Biochemist: The target is the thiosulfate sulfurtransferase GlpE: MGNYKRISVDEVQGIISDDTTVVDVRDPDSYSAGHLENSVLLSNENIHQFIDNTDKSKPVIVYCYRGNSSQDAATFLCDHGFLNVYSMDGGFEDWIANDYKSVVASS

The starting antibody Fv, numbered sequentially along each chain, is: VH: QVQLKESGPGLVAPSQSLSITCTVSGFSLTDYSVHWVRQPPGKGLEWLGVILYIGNTYYNSALMSRLSINRDNSKSQVFLKLNSLQTDDTAIYYCARGLKPGLHGLAYWGQGTLVTVSA VL: DIQMTQSPASLSASVGETVTITCRASENVNNRFAWYQHKQGKSPQLLVYNANNLAEGVPSRFSGSGSGTQFSLKINSLQPEDFGSYYCQHFKSGTATFGGGTKLEIK

Computed backbone of the complex, before any changes:
């Protein structure tokens, strides 16, 4: 049973560190156009590899466009052993609206 | 050296549209957000809107039906347009640059341009 | 929209006194909050960003404090050049509303 927490963009800004895993569950074109620095694009194609290769004891922040579908992804990660999972309310749209830093994908 | 300068029409008739250009130098519009602020005579500062460094715009809800902000990054210009002018739109209009993304405060301001809305 | 209640609207003080100006936001704005000085005939000047960080070139007699919904600007040992108007401003969800202002006059 997933037991993730919902977290605001402001709280995310305050807790992001090198020990935090940030996961983007939007589409690849959206990720390429702008995403949180050091976030990993997660899809059905790489999710099991991500689960197998990621330290499940460290915080994981999951975000999408508006904060809705990231909750489903957060539940999935909780069900697969992640201990500290957060879904970012407002998603990337709210992150941008509060003028927080984003980067583009390297080509 | 960061500079912003507003250029506007001075005197405009009611019901017409206001267009003001903010010309910037010393930074790229793709790196910093630019805000518009006005001050009516004898009143306080009123935030009008912003164009963020990535191009998104947000507006004062009281004005958003009449207000638009656009930019031309290659010319280093930001544009304010306010439609359906009324006399209480008389004000000094400022453009101002935000701090870098993640910091919140308007660090650099233009000198302002007075716009008078009068028949 | 977020309402900013700034008080007092006007304040009389003597050179050398210490004064405090306050702002209350109708919603939590975290630390996304700034203070400005505005003298007649000049452009506004940023004093404090992110609630408690002094802007470059601003004298150390100015200080900001607070978070969430309650914020204060303190001016120690008023100087003649400190008389003028002061404004608070929040930044939340794309908007950036000013408080109503405080006019600081010489007594």
């Amino acid at each position: 049973m997933g037991n993730y927490k919902r977290i605001s963009v402001d709280e995310v800004q305050g807790i992001i560190s090198d020990d935090t895993t940030v996961v983007d569950v939007r589409d690849p074109d959206s990720y390429s156009a702008g995403h949180l620095e050091n976030s990993v694009l997660l899809s059905n194609e790489n999710i099991h590899q991500f689960i197998d290769n990621t330290d499940k004891s460290k915080p994981v922040i999951v975000y999408c466009y508006r904060g809705n579908s990231s909750q489903d992804a957060a539940t999935f990660l909780c069900d697969h052993g992640f201990l500290n999972v957060y879904s970012m309310d407002g998603g990337f749209e709210d992150w941008i609206a509060n003028d927080y830093k984003s980067v583009v994908a390297s080509s | 050296q960061v500079q912003l300068k507003e250029s506007g029409p001075g005197l405009v008739a009611p019901s017409q549209s206001l267009s003001i250009t903010c010309t910037v130098s010393g930074f790229s519009l793709t790196d910093y957000s630019v805000h518009w602020v006005r001050q009516p005579p004898g009143k306080g500062l009123e935030w009008l809107g912003v164009i963020l460094y990535i191009g998104n715009t947000y507006y004062n809800s009281a004005l958003m039906s009449r207000l638009s902000i656009n930019r031309d990054n290659s010319k280093s210009q930001v544009f304010l347009k306010l439609n359906s002018l009324q006399t209480d739109d008389t004000a000094i209009y400022y453009c101002a640059r935000g701090l870098k993304p993640g910091l919140h405060g308007l660090a650099y301001w233009g000198q302002g341009t007075l716009v008078t809305v009068s028949a | 929209d977020i309402q900013m209640t700034q008080s007092p609207a006007s304040l009389s003080a003597s050179v050398g006194e210490t004064v405090t100006i306050t702002c209350r936001a109708s919603e939590n704005v975290n630390n996304r909050f700034a203070w400005y000085q505005h003298k007649q005939g000049k452009s506004p000047q940023l004093l404090v960003y992110n609630a408690n960080n002094l802007a470059e070139g601003v004298p150390s007699r100015f200080s900001g404090s607070g978070s969430g919904t309650q914020f204060s600007l303190k001016i120690n040992s008023l100087q003649p050049e400190d008389f003028g108007s002061y404004y608070c401003q929040h930044f939340k969800s794309g908007t950036a509303t000013f408080g109503g202002g405080t006019k600081l006059e010489i007594k």

Structural biologist: Every structure and binding outcome here is predicted, with nothing measured.

Biochemist: With H: and L: marking the heavy and light chains, and target residues unprefixed, does the variant with H:H104P, L:N30K and L:S93G hold on more tightly?

Structural biologist: Seemingly not; its predicted grip loosens. Originally, H:His104 and L:Ser93 hydrogen-bond to Asn98, H:His104 also rests against Tyr100, and L:Asn30 touches Asp10. The variant has no reliable pose, and no single swap can be blamed.

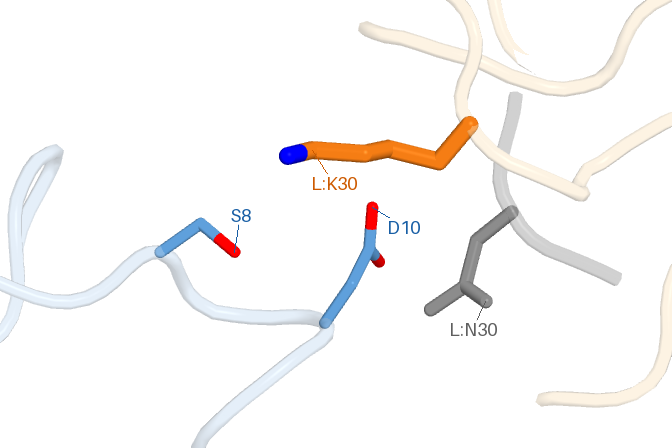
L:N30K near Ser8 and Asp10, with the old side chain gray, the new one orange and target residues blue. Only one of the repeated predictions is pictured each time, with dashes for its possible hydrogen bonds; some don't hold up in repeat predictions, and the text doesn't count them.

Biochemist: Is binding better after H:G102P, or not?

Structural biologist: No, it's predicted to be worse. H:Gly102 makes a backbone-to-backbone hydrogen bond with Asp99. Proline restricts the backbone and lacks an amide hydrogen, which may explain why no convincing complex emerges.

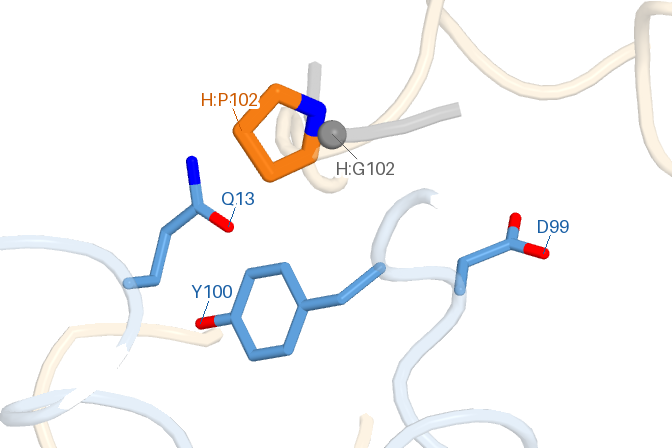
H:G102P beside Gln13, Asp99 and Tyr100.

Biochemist: Is L:N30L tolerated without loss of affinity?

Structural biologist: No, predicted affinity is lost. L:Asn30 lies against Asp10, whose carboxylate plausibly prefers an amide to a greasy neighbour, though the leucine variant's placement is uncertain.

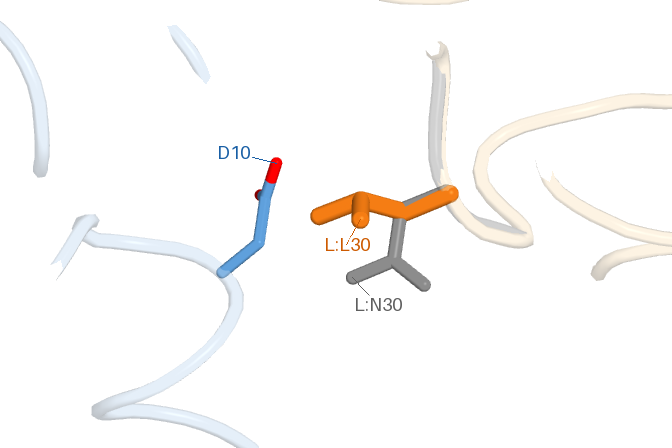
L:N30L near Asp10, laid onto the earlier pose.

Biochemist: Does H:G102A tighten the hold?

Structural biologist: Seemingly not; the modelled grip loosens, so the starting design stays. Even an added methyl leaves the pose unresolved. I infer that glycine's size or flexibility helps CDR-H3 meet Asp99.

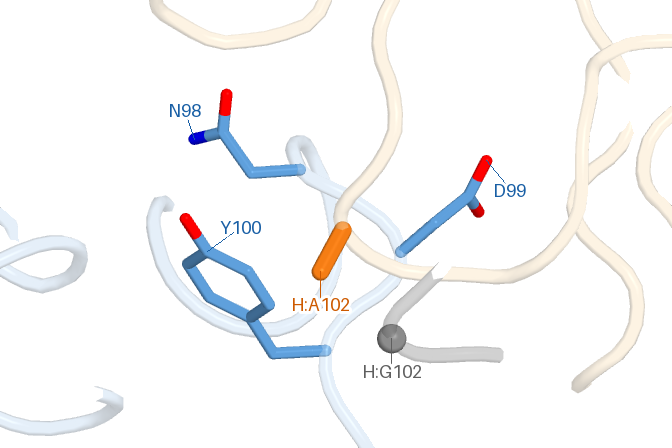
H:G102A beside Asn98, Asp99 and Tyr100.

Biochemist: Is binding better after L:S93L?

Structural biologist: Better, yes, by prediction, making this the best design so far. This CDR-L3 residue keeps its backbone hydrogen bond to Asn98 and now also meets Asp94 and Ala97, probably burying more of the target's helix.

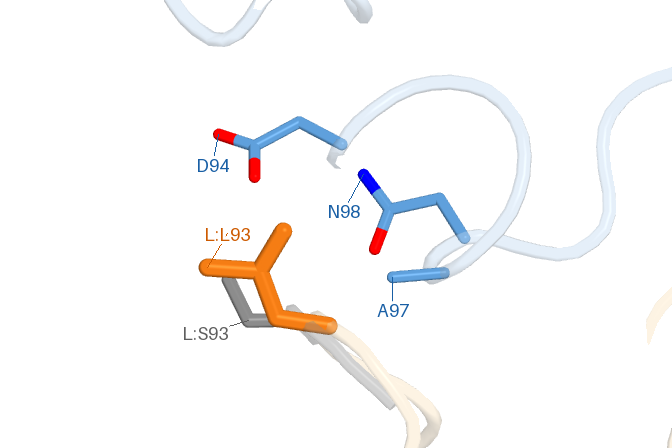
L:S93L with Asp94, Ala97 and Asn98.

Biochemist: Is H:Y53N tolerated on top of that?

Structural biologist: Yes, and predicted affinity even improves, so it's kept. Tyrosine hydrogen-bonds to both the backbone and side chain of Ser102; asparagine retains just the backbone bond. Its CDR-H2 neighbour H:Ile54 gains contact with Ser102, Val103 and Val104, so the smaller residue may let the loop settle closer.

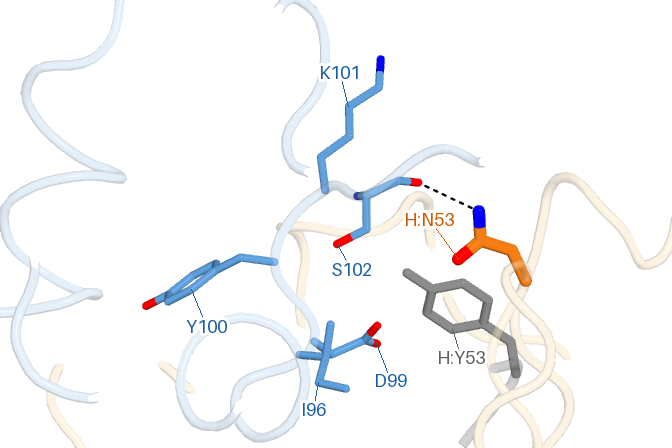
H:Y53N with Ile96 and Asp99 through Ser102.

Biochemist: Does the H:L52N variant hold on more tightly?

Structural biologist: Seemingly not; its computed grip loosens. Either residue only grazes Ile96 and Asp99, but H:Asn53 loses its Ser102 bond and H:Ile54 loses contact with Ser102 and Val103. Leucine may be positioning its neighbours.

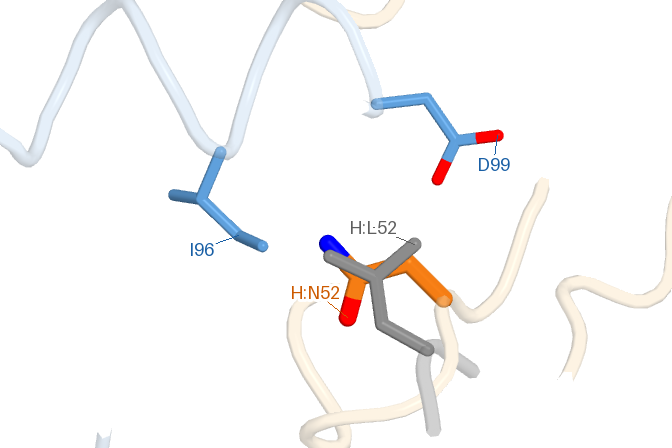
H:L52N near Ile96 and Asp99.

Biochemist: Is binding better after H:I54T, H:N56L and H:G102E, or not?

Structural biologist: It's predicted to be far worse. Beforehand, H:Ile54 nestles against Phe92 and Ser102 through Val104, H:Asn56 touches Ile96, and H:Gly102 bonds to Asp99. Afterwards there's no dependable pose. Threonine may suit that largely hydrophobic patch poorly, but losing glycine could also be responsible.

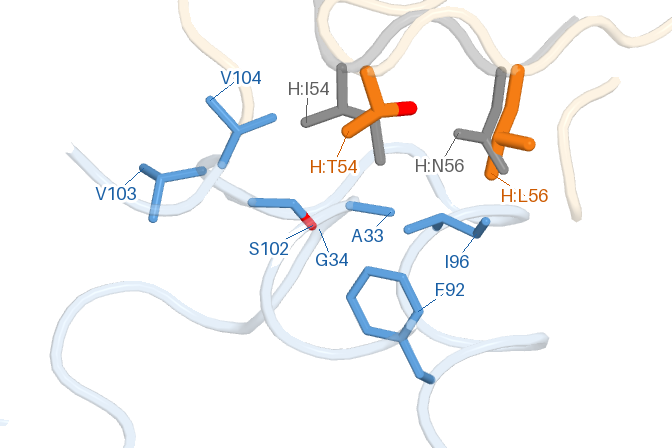
H:I54T and H:N56L laid onto the earlier pose, near Phe92, Ile96 and Ser102 through Val104.

Biochemist: Are H:G102R, H:H104R and L:L93S tolerated together?

Structural biologist: No, predicted affinity falls steeply. These swaps replace residues bonding to the backbones of Asp99, Asn98 and Ala97, respectively, and the new arrangement is unclear. The arginines might crowd CDR-H3, while serine offers less packing surface than leucine.

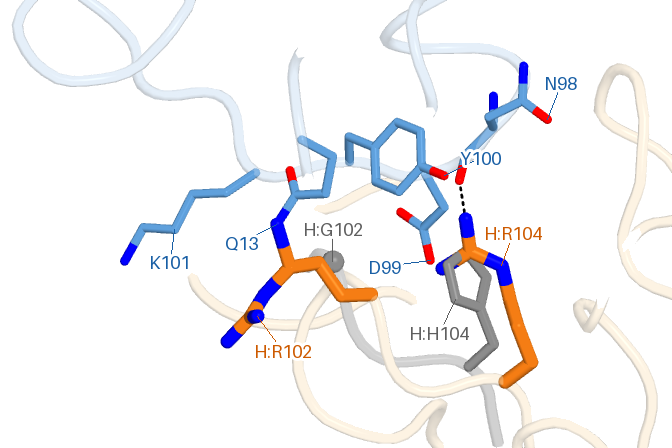
H:H104R and H:G102R with Gln13 and Asn98 through Lys101.

Biochemist: Does the variant with H:G102S, L:R32Y and L:L93W grip more tightly?

Structural biologist: Seemingly not; its predicted grip is far looser. It gives up the glycine facing Asp99 and the salt bridge from L:Arg32 to Asp10, and puts a bulky ring where leucine meets Ala97 and Asp99. With no trustworthy pose, the cause stays open.

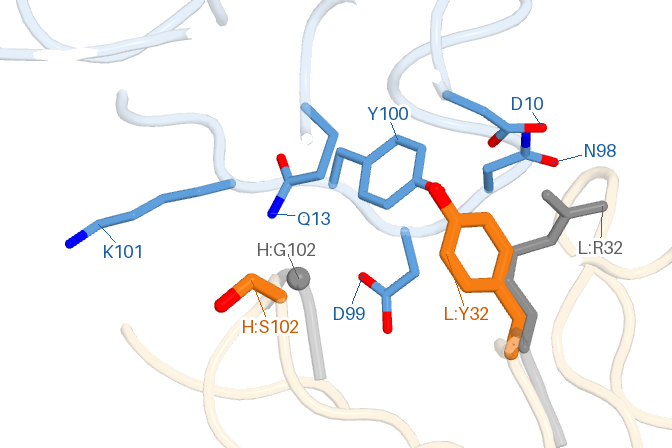
L:R32Y and H:G102S laid onto the earlier pose, near Asp10, Gln13 and Asn98 through Lys101.

Biochemist: Is binding better after H:N53S, H:H104R and L:K92N?

Structural biologist: No, it's computed to be far worse. In the best design so far, H:Asn53 and H:His104 bond to the backbones of Ser102 and Asn98, while L:Lys92 only brushes Ala97 and Asn98. The variant can't be placed reliably, so disruption of those bonds is only a guess.

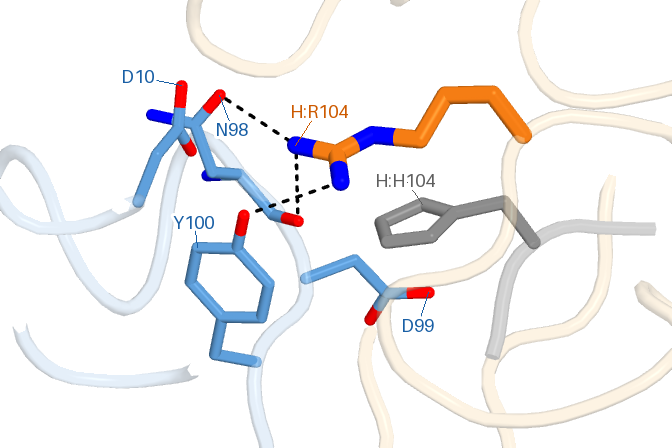
H:H104R with Asp10 and Asn98 through Tyr100.

Biochemist: Are H:P101G, L:R32L and L:L93K tolerated without loss of affinity?

Structural biologist: Yes, and predicted affinity even improves, so all three carry forward. L:Leu32 gives up arginine's salt bridge to Asp10 but lies against Tyr100 as well as Asn98. L:Lys92 takes over that bridge and, along with L:Phe91, closes on Asn98. L:Lys93 keeps the backbone bond to Ala97, trading leucine's packing for a bond from its backbone to Asn98. H:Gly101 merely skims Lys101, where proline was snug. The light chain seems to reseat, though this step alone can't assign credit.

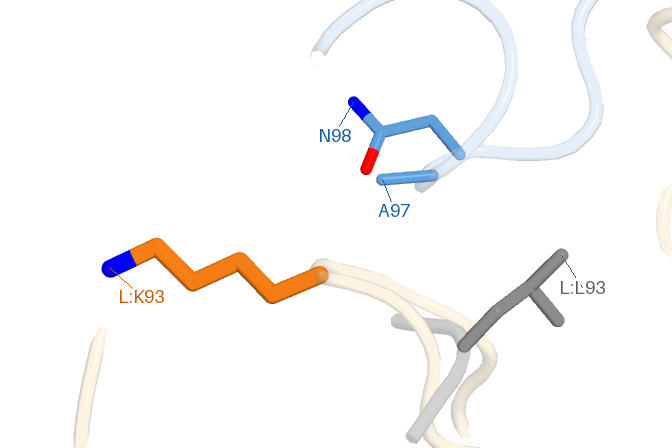
L:L93K near Ala97 and Asn98, with the old binder laid onto the new pose.

Biochemist: Does H:N53S alone tighten the hold?

Structural biologist: Seemingly not; the modelled grip loosens. Serine, perhaps too short, loses the bond to the Ser102 backbone. Across the interface, L:Phe91 leaves Asn98 and Asp99, and L:Lys93 loses its Ala97 bond, suggesting that asparagine steadies the whole pose.

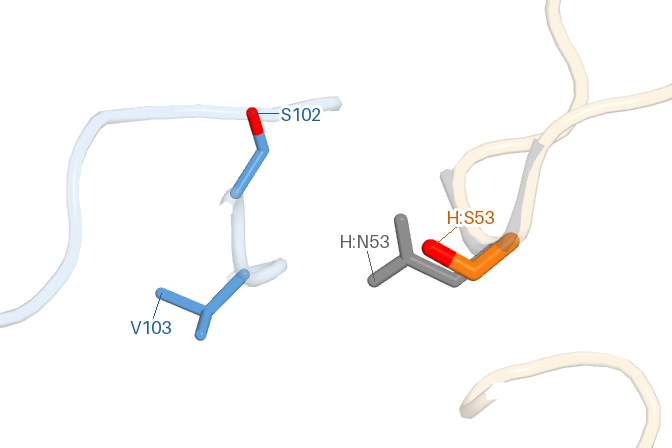
H:N53S beside Ser102 and Val103.

Biochemist: Is binding better after H:I54L, H:G101S and H:G102D, or not?

Structural biologist: It's expected to be far worse. H:Asp102 keeps the Asp99 backbone bond and adds contacts with Gln13, Tyr100 and Lys101, and H:Ser101 meets Lys101. But H:Leu54 retains only Ile96, leaving Phe92 and Ser102 through Val104, while H:Asn53 loses its bond and L:Phe91 its packing. The new contacts apparently can't repay those losses.

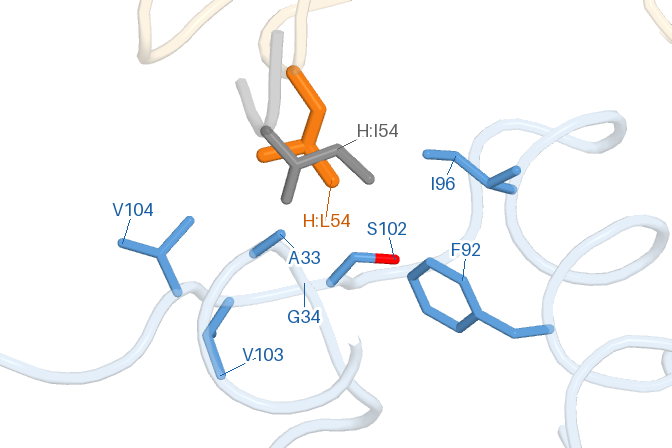
H:I54L with Phe92, Ile96 and Ser102 through Val104.

Biochemist: Is H:G101P tolerated?

Structural biologist: Yes, with predicted affinity about unchanged, so glycine stays. Proline restores the packing against Lys101 to no evident benefit. That suggests the earlier gain comes from L:R32L, L:L93K or both.

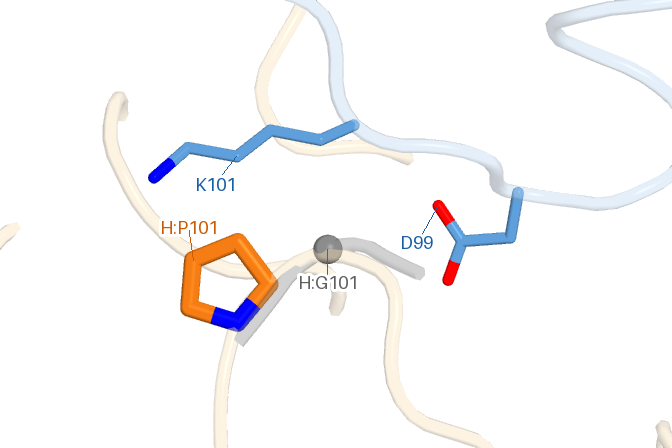
H:G101P near Asp99 and Lys101.

Biochemist: Which design is best overall?

Structural biologist: The one carrying H:Y53N, H:P101G, L:R32L and L:S93K relative to the start. Its interface is confidently modelled, and its predicted binding is far better than the starting design's. Its sequence is: VH: QVQLKESGPGLVAPSQSLSITCTVSGFSLTDYSVHWVRQPPGKGLEWLGVILNIGNTYYNSALMSRLSINRDNSKSQVFLKLNSLQTDDTAIYYCARGLKGGLHGLAYWGQGTLVTVSA VL: DIQMTQSPASLSASVGETVTITCRASENVNNLFAWYQHKQGKSPQLLVYNANNLAEGVPSRFSGSGSGTQFSLKINSLQPEDFGSYYCQHFKKGTATFGGGTKLEIK

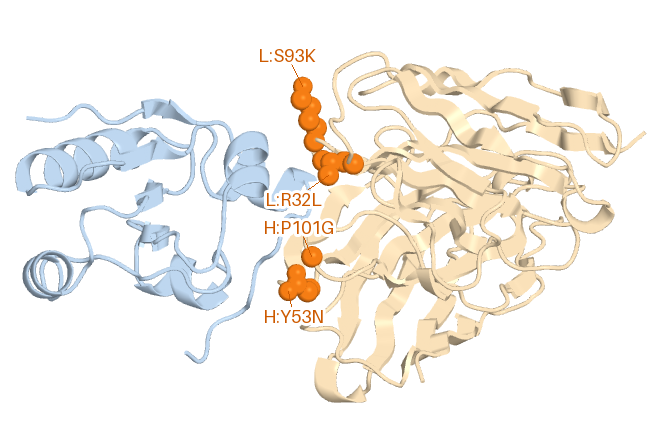
The whole final complex, with the target pale blue, the binder pale orange and side chains that differ from the start as orange spheres.

Biochemist: What does this target want from a binder?

Structural biologist: The predictions favor hydrogen bonds to its backbone: L:Lys93 and L:Gly94 to Ala97, H:His104 to Asn98, H:Gly102 to Asp99, and H:Asn53 to Ser102. They also favor hydrophobic packing, with H:Ile54 on the patch formed by Phe92, Ile96, Val103 and Val104, H:Leu52 alongside, and L:Phe91 and L:Leu32 around Asn98. Asp10 suits polar or positive partners, here L:Asn30 and L:Lys92. H:Ser33 bonds to Asp99 and H:Tyr58 covers Ala97, though neither is tested.

They argue against replacing H:Gly102, putting serine or tyrosine in place of H:Asn53, or swapping H:Leu52 for asparagine or L:Asn30 for leucine. Keeping H:Ile54 and H:His104 also looks prudent, though that evidence comes only from combined swaps.